# Side-chain replacements in a nanobody against a Streptomyces DUF6968 protein

A histidine on a β-strand is the landmark of this site on a DUF6968 domain-containing protein from Streptomyces. Beside the strand lies a helical surface mixing leucines with charged residues. Every structure and outcome here comes from prediction, with no binding measured.

Target: MTPAAHPLGTLIADRRLEAVPRAGEGAPFPLALELGAPYPDPDPSGDWICPCRIDGLDGSEVHEVHGIDGIQALTLAADLLRRLLAQEAEERGLTFTWLGEPGLHAADVLH

Starting nanobody: EVQLVESGGGLVQPGGSLRLSCAASGRNVSRYFLAWFRQAPGQEREFVAGITYSGSSTLYADSVRGRFTNSRDNSKNTLYLQMNSLRAEDTAVYYCAADLMWVSGGEVLPVFFDYWGQGTLVTVSS

Numbering is sequential along each chain, without an antibody scheme. At the start, the binder's CDR3 runs along the target strand, where Trp102 pairs backbones with that histidine, His66. The binder's Met101 lies on the helical surface, while CDR2 reaches target Asp47 and CDR1 reaches target Gln72. All replacements are in the binder, each step made on and compared with the best design so far.

Step 1. p.Val103Thr and p.Ser104Arg together are predicted to destabilize the complex. In CDR3, Val103 packs on target His63 and Leu80, and Ser104 hydrogen-bonds to target Glu64 through backbone and side chain. Threonine adds polarity and arginine adds bulk. The variant cannot be placed reliably, and either could be responsible.

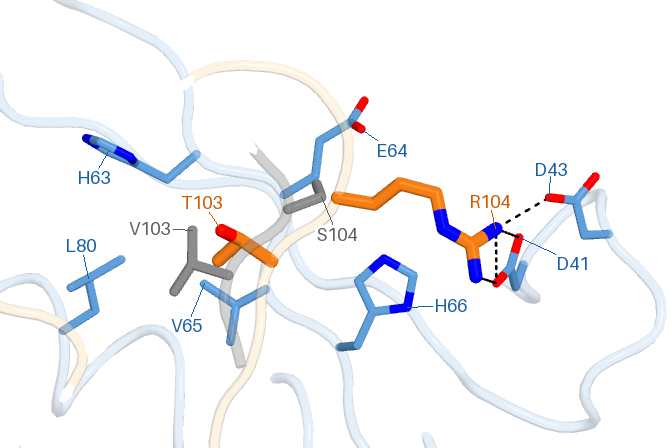
p.Val103Thr and p.Ser104Arg near target His63, Glu64, His66 and Leu80, with old side chains gray, new ones orange and target residues blue. In every panel, a dashed line is a polar contact in that particular model; the discussion ignores those that don't recur across predictions.

Step 2. For p.Arg31Tyr, in CDR1, the predicted effect is negative. Arg31 makes a backbone hydrogen bond to target Gln72, which tyrosine could in principle keep. Yet no dependable pose emerges, and the contacts do not explain why.

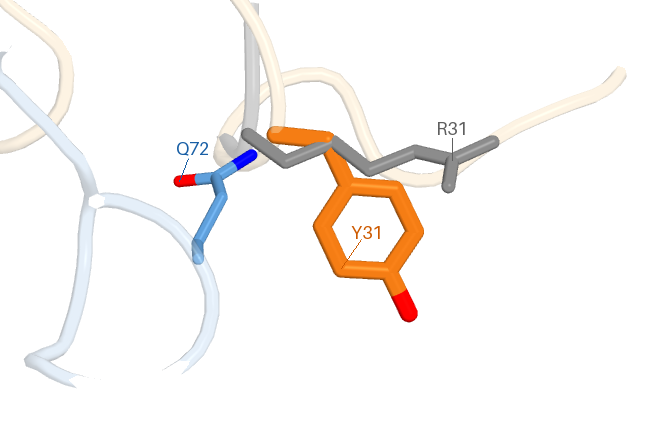
p.Arg31Tyr beside target Gln72.

Step 3. p.Val103Asn is predicted to destabilize the complex, leaving its geometry uncertain. A polar amide is probably a poor substitute for valine's compact hydrocarbon against target His63 and Leu80.

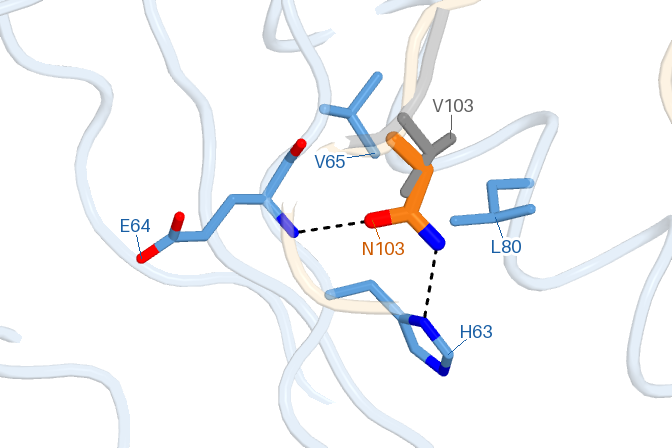
p.Val103Asn with target His63, Glu64, Val65 and Leu80.

Step 4. Combining p.Arg31Tyr with p.Tyr53Gln has a negative predicted effect. Tyr53, in CDR2, rests on target Asp47 and His66 through Ile68, and hydrogen-bonds to the His66 backbone. Glutamine lacks that broad ring, but Tyr31 alone already unsettles the pose, so its own cost is unknown.

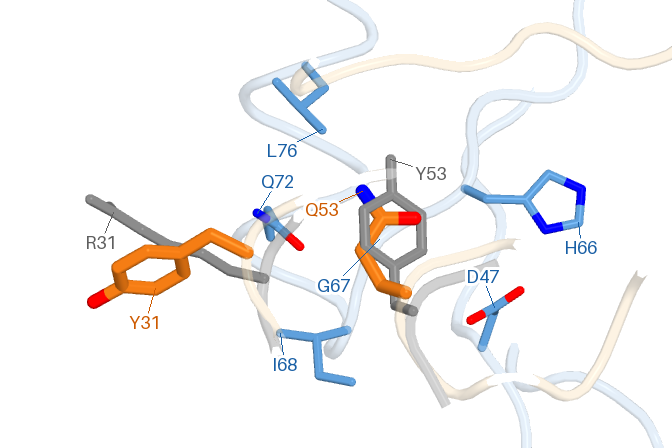
p.Tyr53Gln and p.Arg31Tyr near target Asp47, His66, Ile68 and Gln72.

Step 5. With p.Ser30Trp and p.Ser104Ala, the complex is predicted to be destabilized. Ser30, in CDR1, only grazes target Ile68, and tryptophan would need far more room. Alanine removes the hydroxyl that bonds to target Glu64. No clear arrangement results, and the two effects cannot be separated.

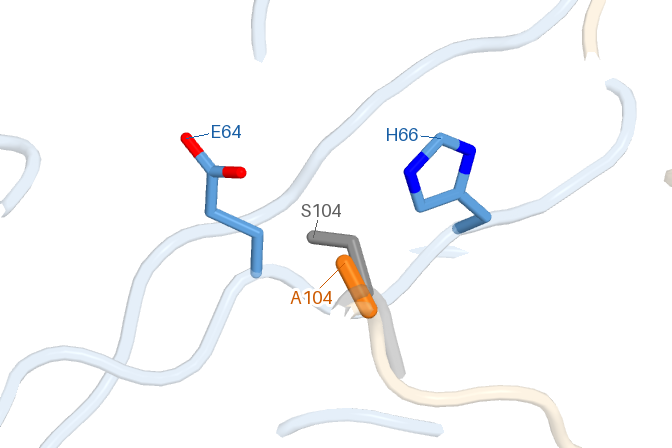
p.Ser104Ala with target Glu64 and His66.

Step 6. The predicted effect of p.Ser104Leu is negative. Serine bonds to target Glu64 while fitting against target His66. Leucine is larger and has no hydroxyl, and the pose becomes unreliable, suggesting a preference for a small hydrogen-bonding side chain.

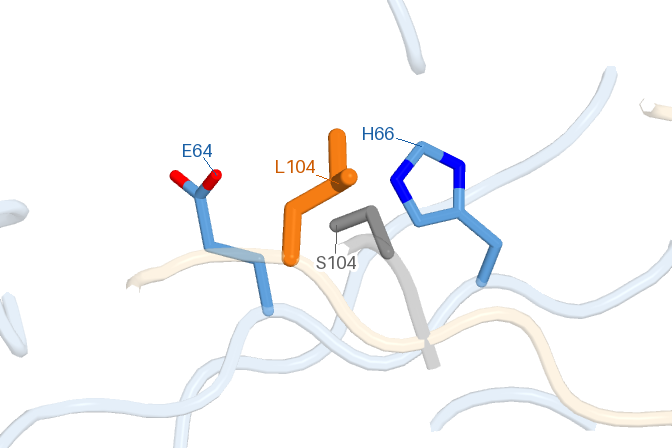
p.Ser104Leu with target Glu64 and His66.

Step 7. p.Leu100Tyr plus p.Ser104Gly is predicted to destabilize the complex. Leu100, in CDR3, brushes target Gln72 and Leu76. Tyrosine enlarges it, while glycine gives up the hydroxyl bond to target Glu64 and may loosen the loop. Without a trustworthy pose, the cause stays open, and the starting nanobody remains the best design so far.

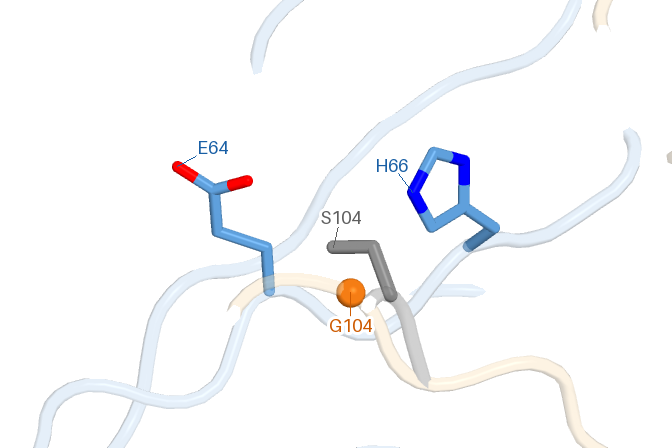
p.Ser104Gly with target Glu64 and His66.

Step 8. p.Glu107Pro and p.Phe112Tyr, both in CDR3, are predicted to stabilize the complex greatly, and both are kept. Neither old residue touches the target consistently, nor does Pro107. Tyr112, however, hydrogen-bonds to target His63, packs on Leu80 and makes a backbone hydrogen bond to Arg83.

The pose shifts, and that target arginine gains a salt bridge from the binder's Asp99, packing from Met101 and a backbone hydrogen bond from Val111. The binder's Arg31, Thr52 and Tyr53 give up their starting hydrogen bonds. The new hydroxyl may anchor this arrangement and proline may stiffen the loop, but neither is tested alone.

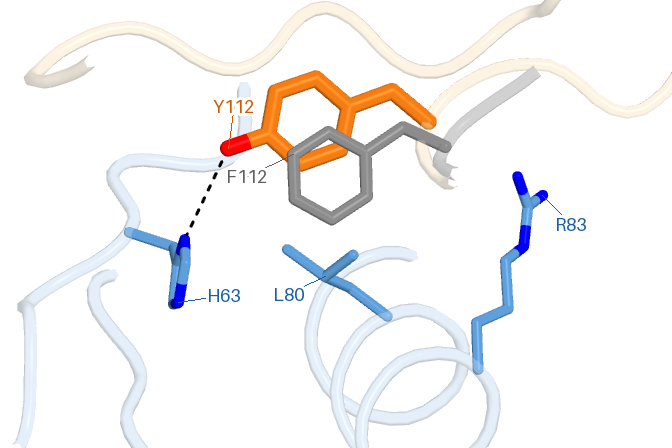
p.Phe112Tyr with target His63, Leu80 and Arg83, the old binder overlaid on the new pose.

Step 9. For p.Arg31Trp with p.Tyr112Lys, the predicted effect is negative. Lys112 keeps none of tyrosine's contacts, and the binder's Asp99, Met101 and Val111 lose their hold on target Arg83. Trp31 regains the backbone bond to target Gln72 as CDR2's starting bonds return. Lysine plausibly suits a spot beside a leucine and an arginine poorly, though Trp31 may contribute.

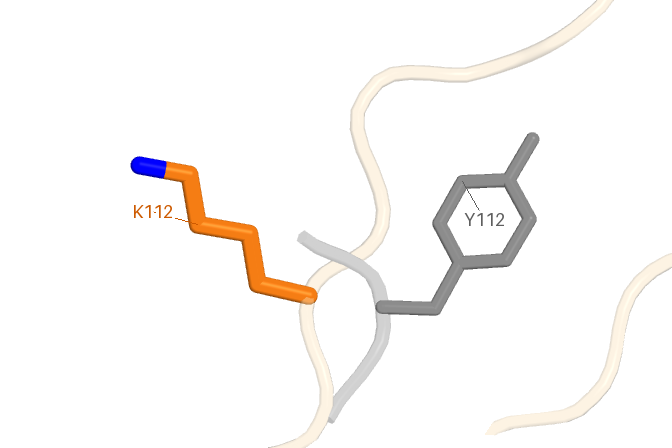
p.Tyr112Lys, the old binder overlaid on the new pose, with no target residue near enough to draw.

Step 10. p.Met101Trp is predicted to destabilize the complex severely. Flexible methionine lies across target Leu76, Leu80 and Arg83. A rigid indole probably cannot follow that surface, and no convincing pose is found.

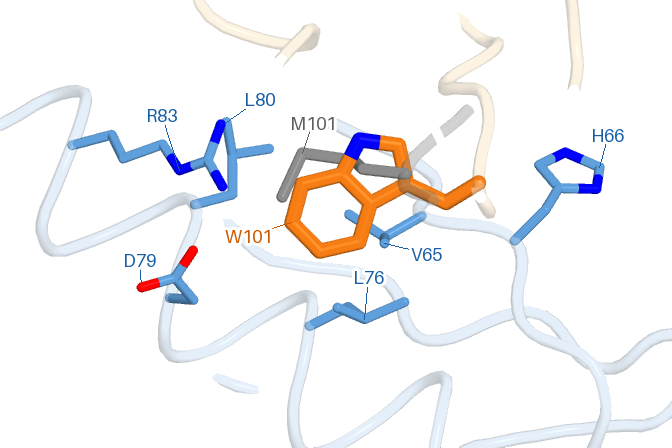
p.Met101Trp with target Leu76, Asp79, Leu80 and Arg83.

Step 11. p.Asp99Phe together with p.Leu100His has a strongly negative predicted effect. Phenylalanine cannot make aspartate's salt bridge to target Arg83, whereas Leu100 has only glancing contacts, including target Leu76. The lost charge is the likelier cause, although the changes are confounded and the pose is unresolved.

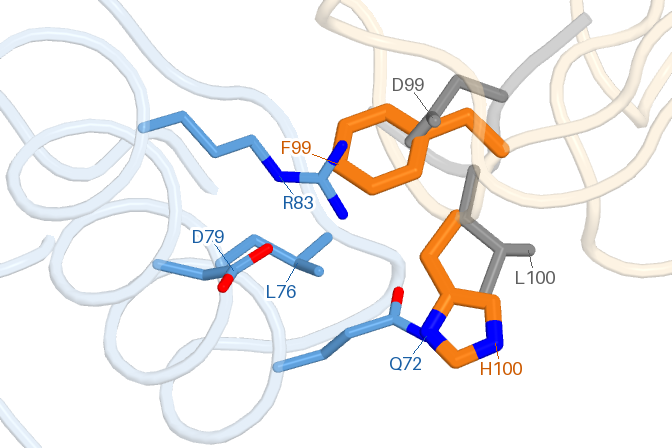
p.Leu100His and p.Asp99Phe near target Gln72, Leu76, Asp79 and Arg83.

Step 12. p.Val111Glu is predicted to destabilize the complex. Valine packs on target Arg83 and Gln87 and bonds to Arg83 through its backbone. Glutamate might seem a natural partner for arginine, but it makes no lasting contact. The binder's Asp99 and Tyr112 also release Arg83 as the starting CDR1 and CDR2 bonds reappear. Nonpolar packing seems more useful here than complementary charge.

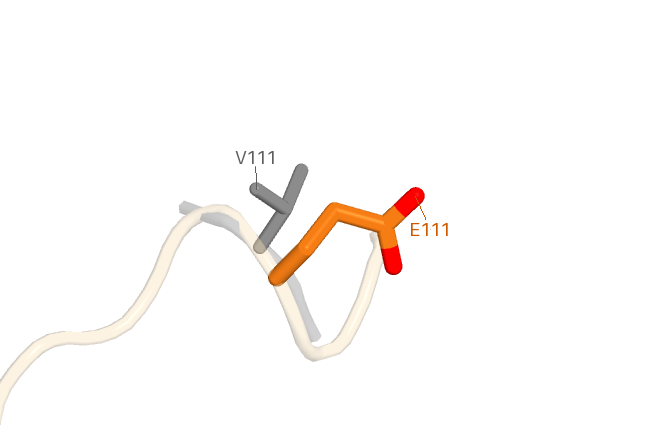
p.Val111Glu, the old binder overlaid on the new pose, with no target residue near enough to draw.

Step 13. With p.Val103Tyr and p.Phe113Trp, the predicted effect is strongly negative. Tyrosine may crowd valine's place against target His63 and Leu80. Phe113, in CDR3, only skims target Arg83, but it grows too, and no reliable pose is available to distinguish them.

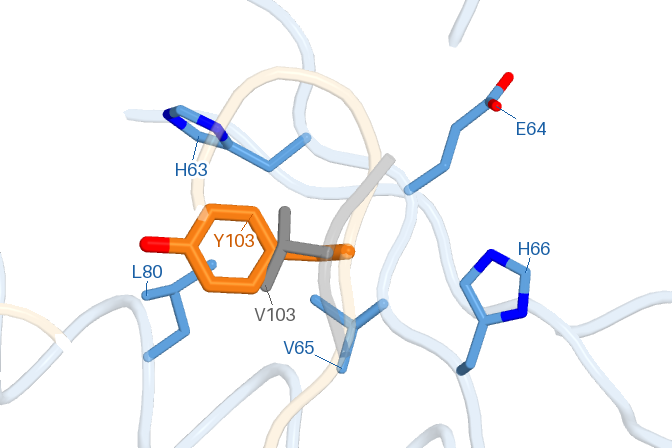
p.Val103Tyr with target His63, Val65 and Leu80.

Step 14. p.Asp99Asn and p.Val103Thr are predicted to destabilize the complex sharply. Both roughly preserve shape, but asparagine removes the charge facing target Arg83 and threonine puts a hydroxyl near target Leu80. The pose becomes uncertain, suggesting that shape alone is insufficient at one or both positions.

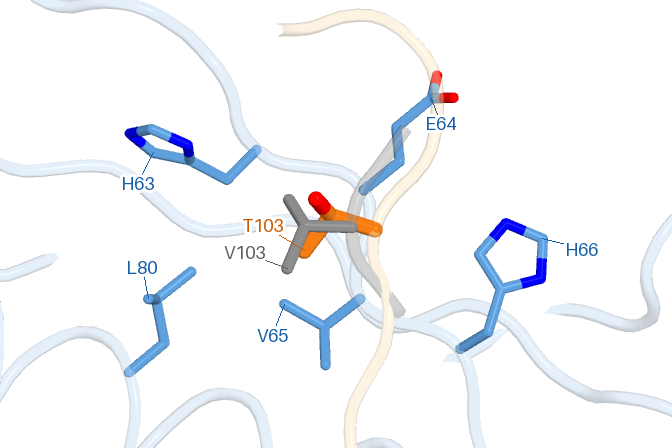
p.Val103Thr with target His63, Val65 and Leu80.

Step 15. p.Val103Arg has a large negative predicted effect. A long, charged side chain replaces the valine against target His63 and Leu80, and the binder has no well-defined placement. Every variant tried here is consistent with a need for something small and nonpolar.

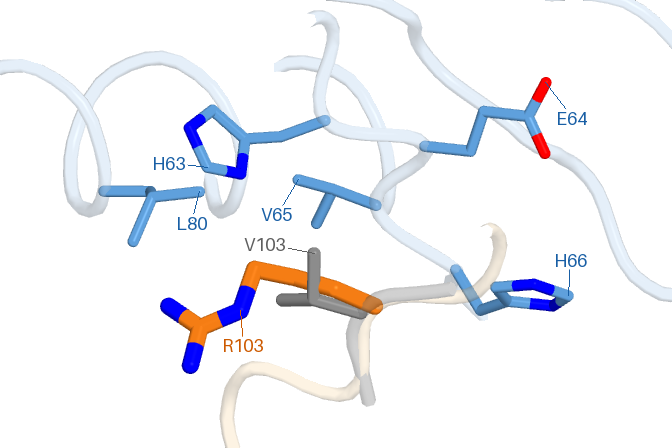
p.Val103Arg with target His63, Glu64, Val65 and Leu80.

Step 16. The pair p.Met101Leu and p.Trp102Tyr is predicted to destabilize the complex. Tyr102 retains tryptophan's backbone pairing and packing with target His66. Leu101 keeps target Leu76 but no longer reaches Leu80 or Arg83. The pose shifts, restoring the starting CDR1 and CDR2 bonds while Asp99 and Val111 release the target arginine. The shorter, branched leucine is the more likely cause.

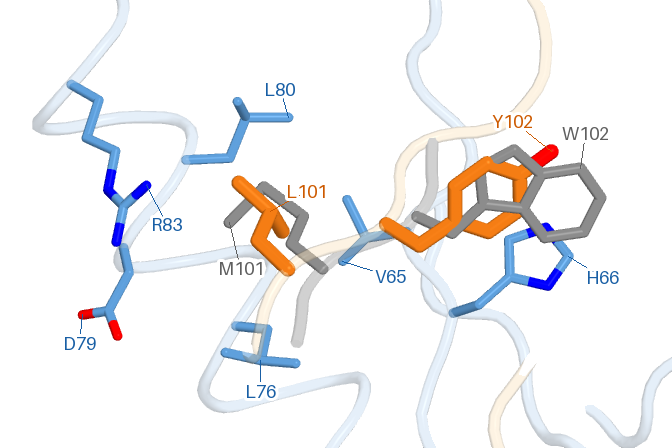
p.Met101Leu and p.Trp102Tyr near target His66, Leu76, Leu80 and Arg83.

Step 17. p.Leu109Arg, in CDR3, is predicted to stabilize the complex and is carried forward. Leucine has no consistent target contact, while arginine lightly touches target His63, Leu84 and Gln87. The binder's Ser104 also packs on target His66 again. Longer reach may help, but these modest contacts only partly explain the gain.

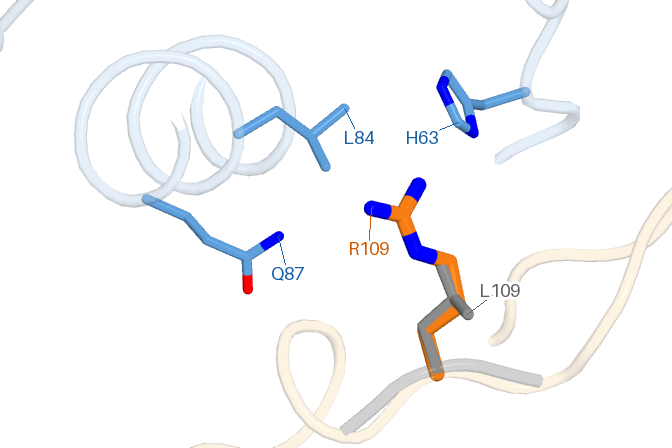
p.Leu109Arg with target His63, Leu84 and Gln87.

Step 18. For p.Leu100Arg with p.Ser104Pro, the predicted effect is strongly negative. Leu100 by now packs on target Leu76, which arginine merely brushes. Ser104 hydrogen-bonds to target Glu64 and His66, whereas Pro104 loses steady contact and the binder adopts a different pose. Proline lacks both a hydroxyl and a backbone NH, so it probably disrupts strand pairing, though Arg100 may share the blame.

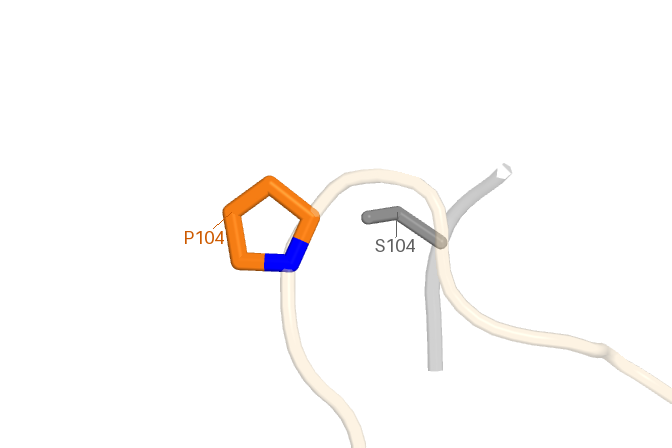
p.Ser104Pro, the old binder overlaid on the new pose, with no target residue near enough to draw.

Step 19. p.Leu34Met and p.Trp102Tyr are predicted to stabilize the complex, and both are kept. Position 34, in CDR1, has no regular target contact with either side chain. Tyr102 preserves the pairing and packing with target His66, while the binder's Tyr53 gains packing on target Asp47 and Met101 on target Asp79. The benefit may be indirect and cannot be assigned to either replacement, but it supports suspecting Leu101 in step 16.

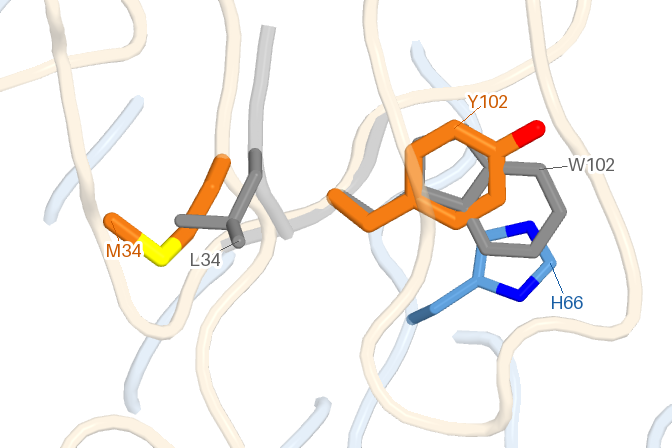
p.Trp102Tyr and p.Leu34Met, shown with target His66.

The best design overall carries p.Leu34Met, p.Trp102Tyr, p.Glu107Pro, p.Leu109Arg and p.Phe112Tyr. Its complex is predicted to be far more stable than the starting one, with moderate confidence in the interface.

Final nanobody: EVQLVESGGGLVQPGGSLRLSCAASGRNVSRYFMAWFRQAPGQEREFVAGITYSGSSTLYADSVRGRFTNSRDNSKNTLYLQMNSLRAEDTAVYYCAADLMYVSGGPVRPVYFDYWGQGTLVTVSS

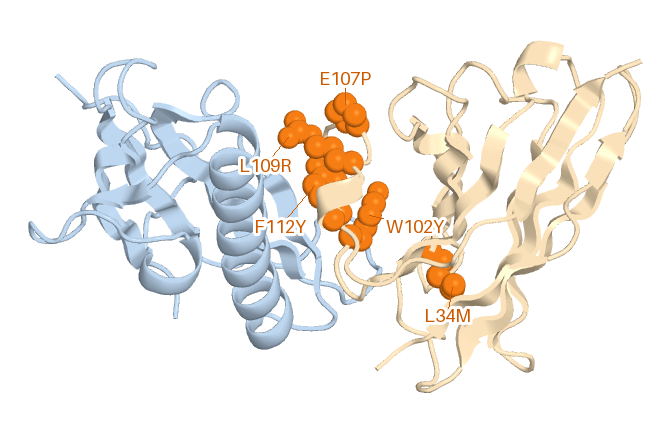
The final complex, target pale blue and binder pale orange, with side chains that differ from the start as orange spheres.

The predictions favor a binder whose CDR3 grips both the strand and the helical surface. Along the strand, they favor an aromatic at binder position 102 against target His66, a small nonpolar valine at 103 against His63 and Leu80, and serine at 104 bonding to Glu64. On the helical surface, they favor flexible methionine at 101, with Leu100 beside it on target Leu76.

Target Arg83 is best served by a negative charge at binder position 99, valine at 111 and the backbone of Tyr112, whose ring packs on target Leu80. In the final model, the binder's Asp114 also forms a salt bridge with Arg83, although it sits near the like-charged target Asp79. At the edges, the binder's Arg109 pairs with target Asp58 and Tyr53 bonds to target Asp47.

The predictions disfavor polar or bulky residues at 103, a rigid ring at 101, glutamate at 111 and probably any loss of the hydroxyl at 104. They also argue against trading the Arg83 contacts for the starting CDR1 and CDR2 hydrogen bonds, since every variant making that trade is predicted to be less stable.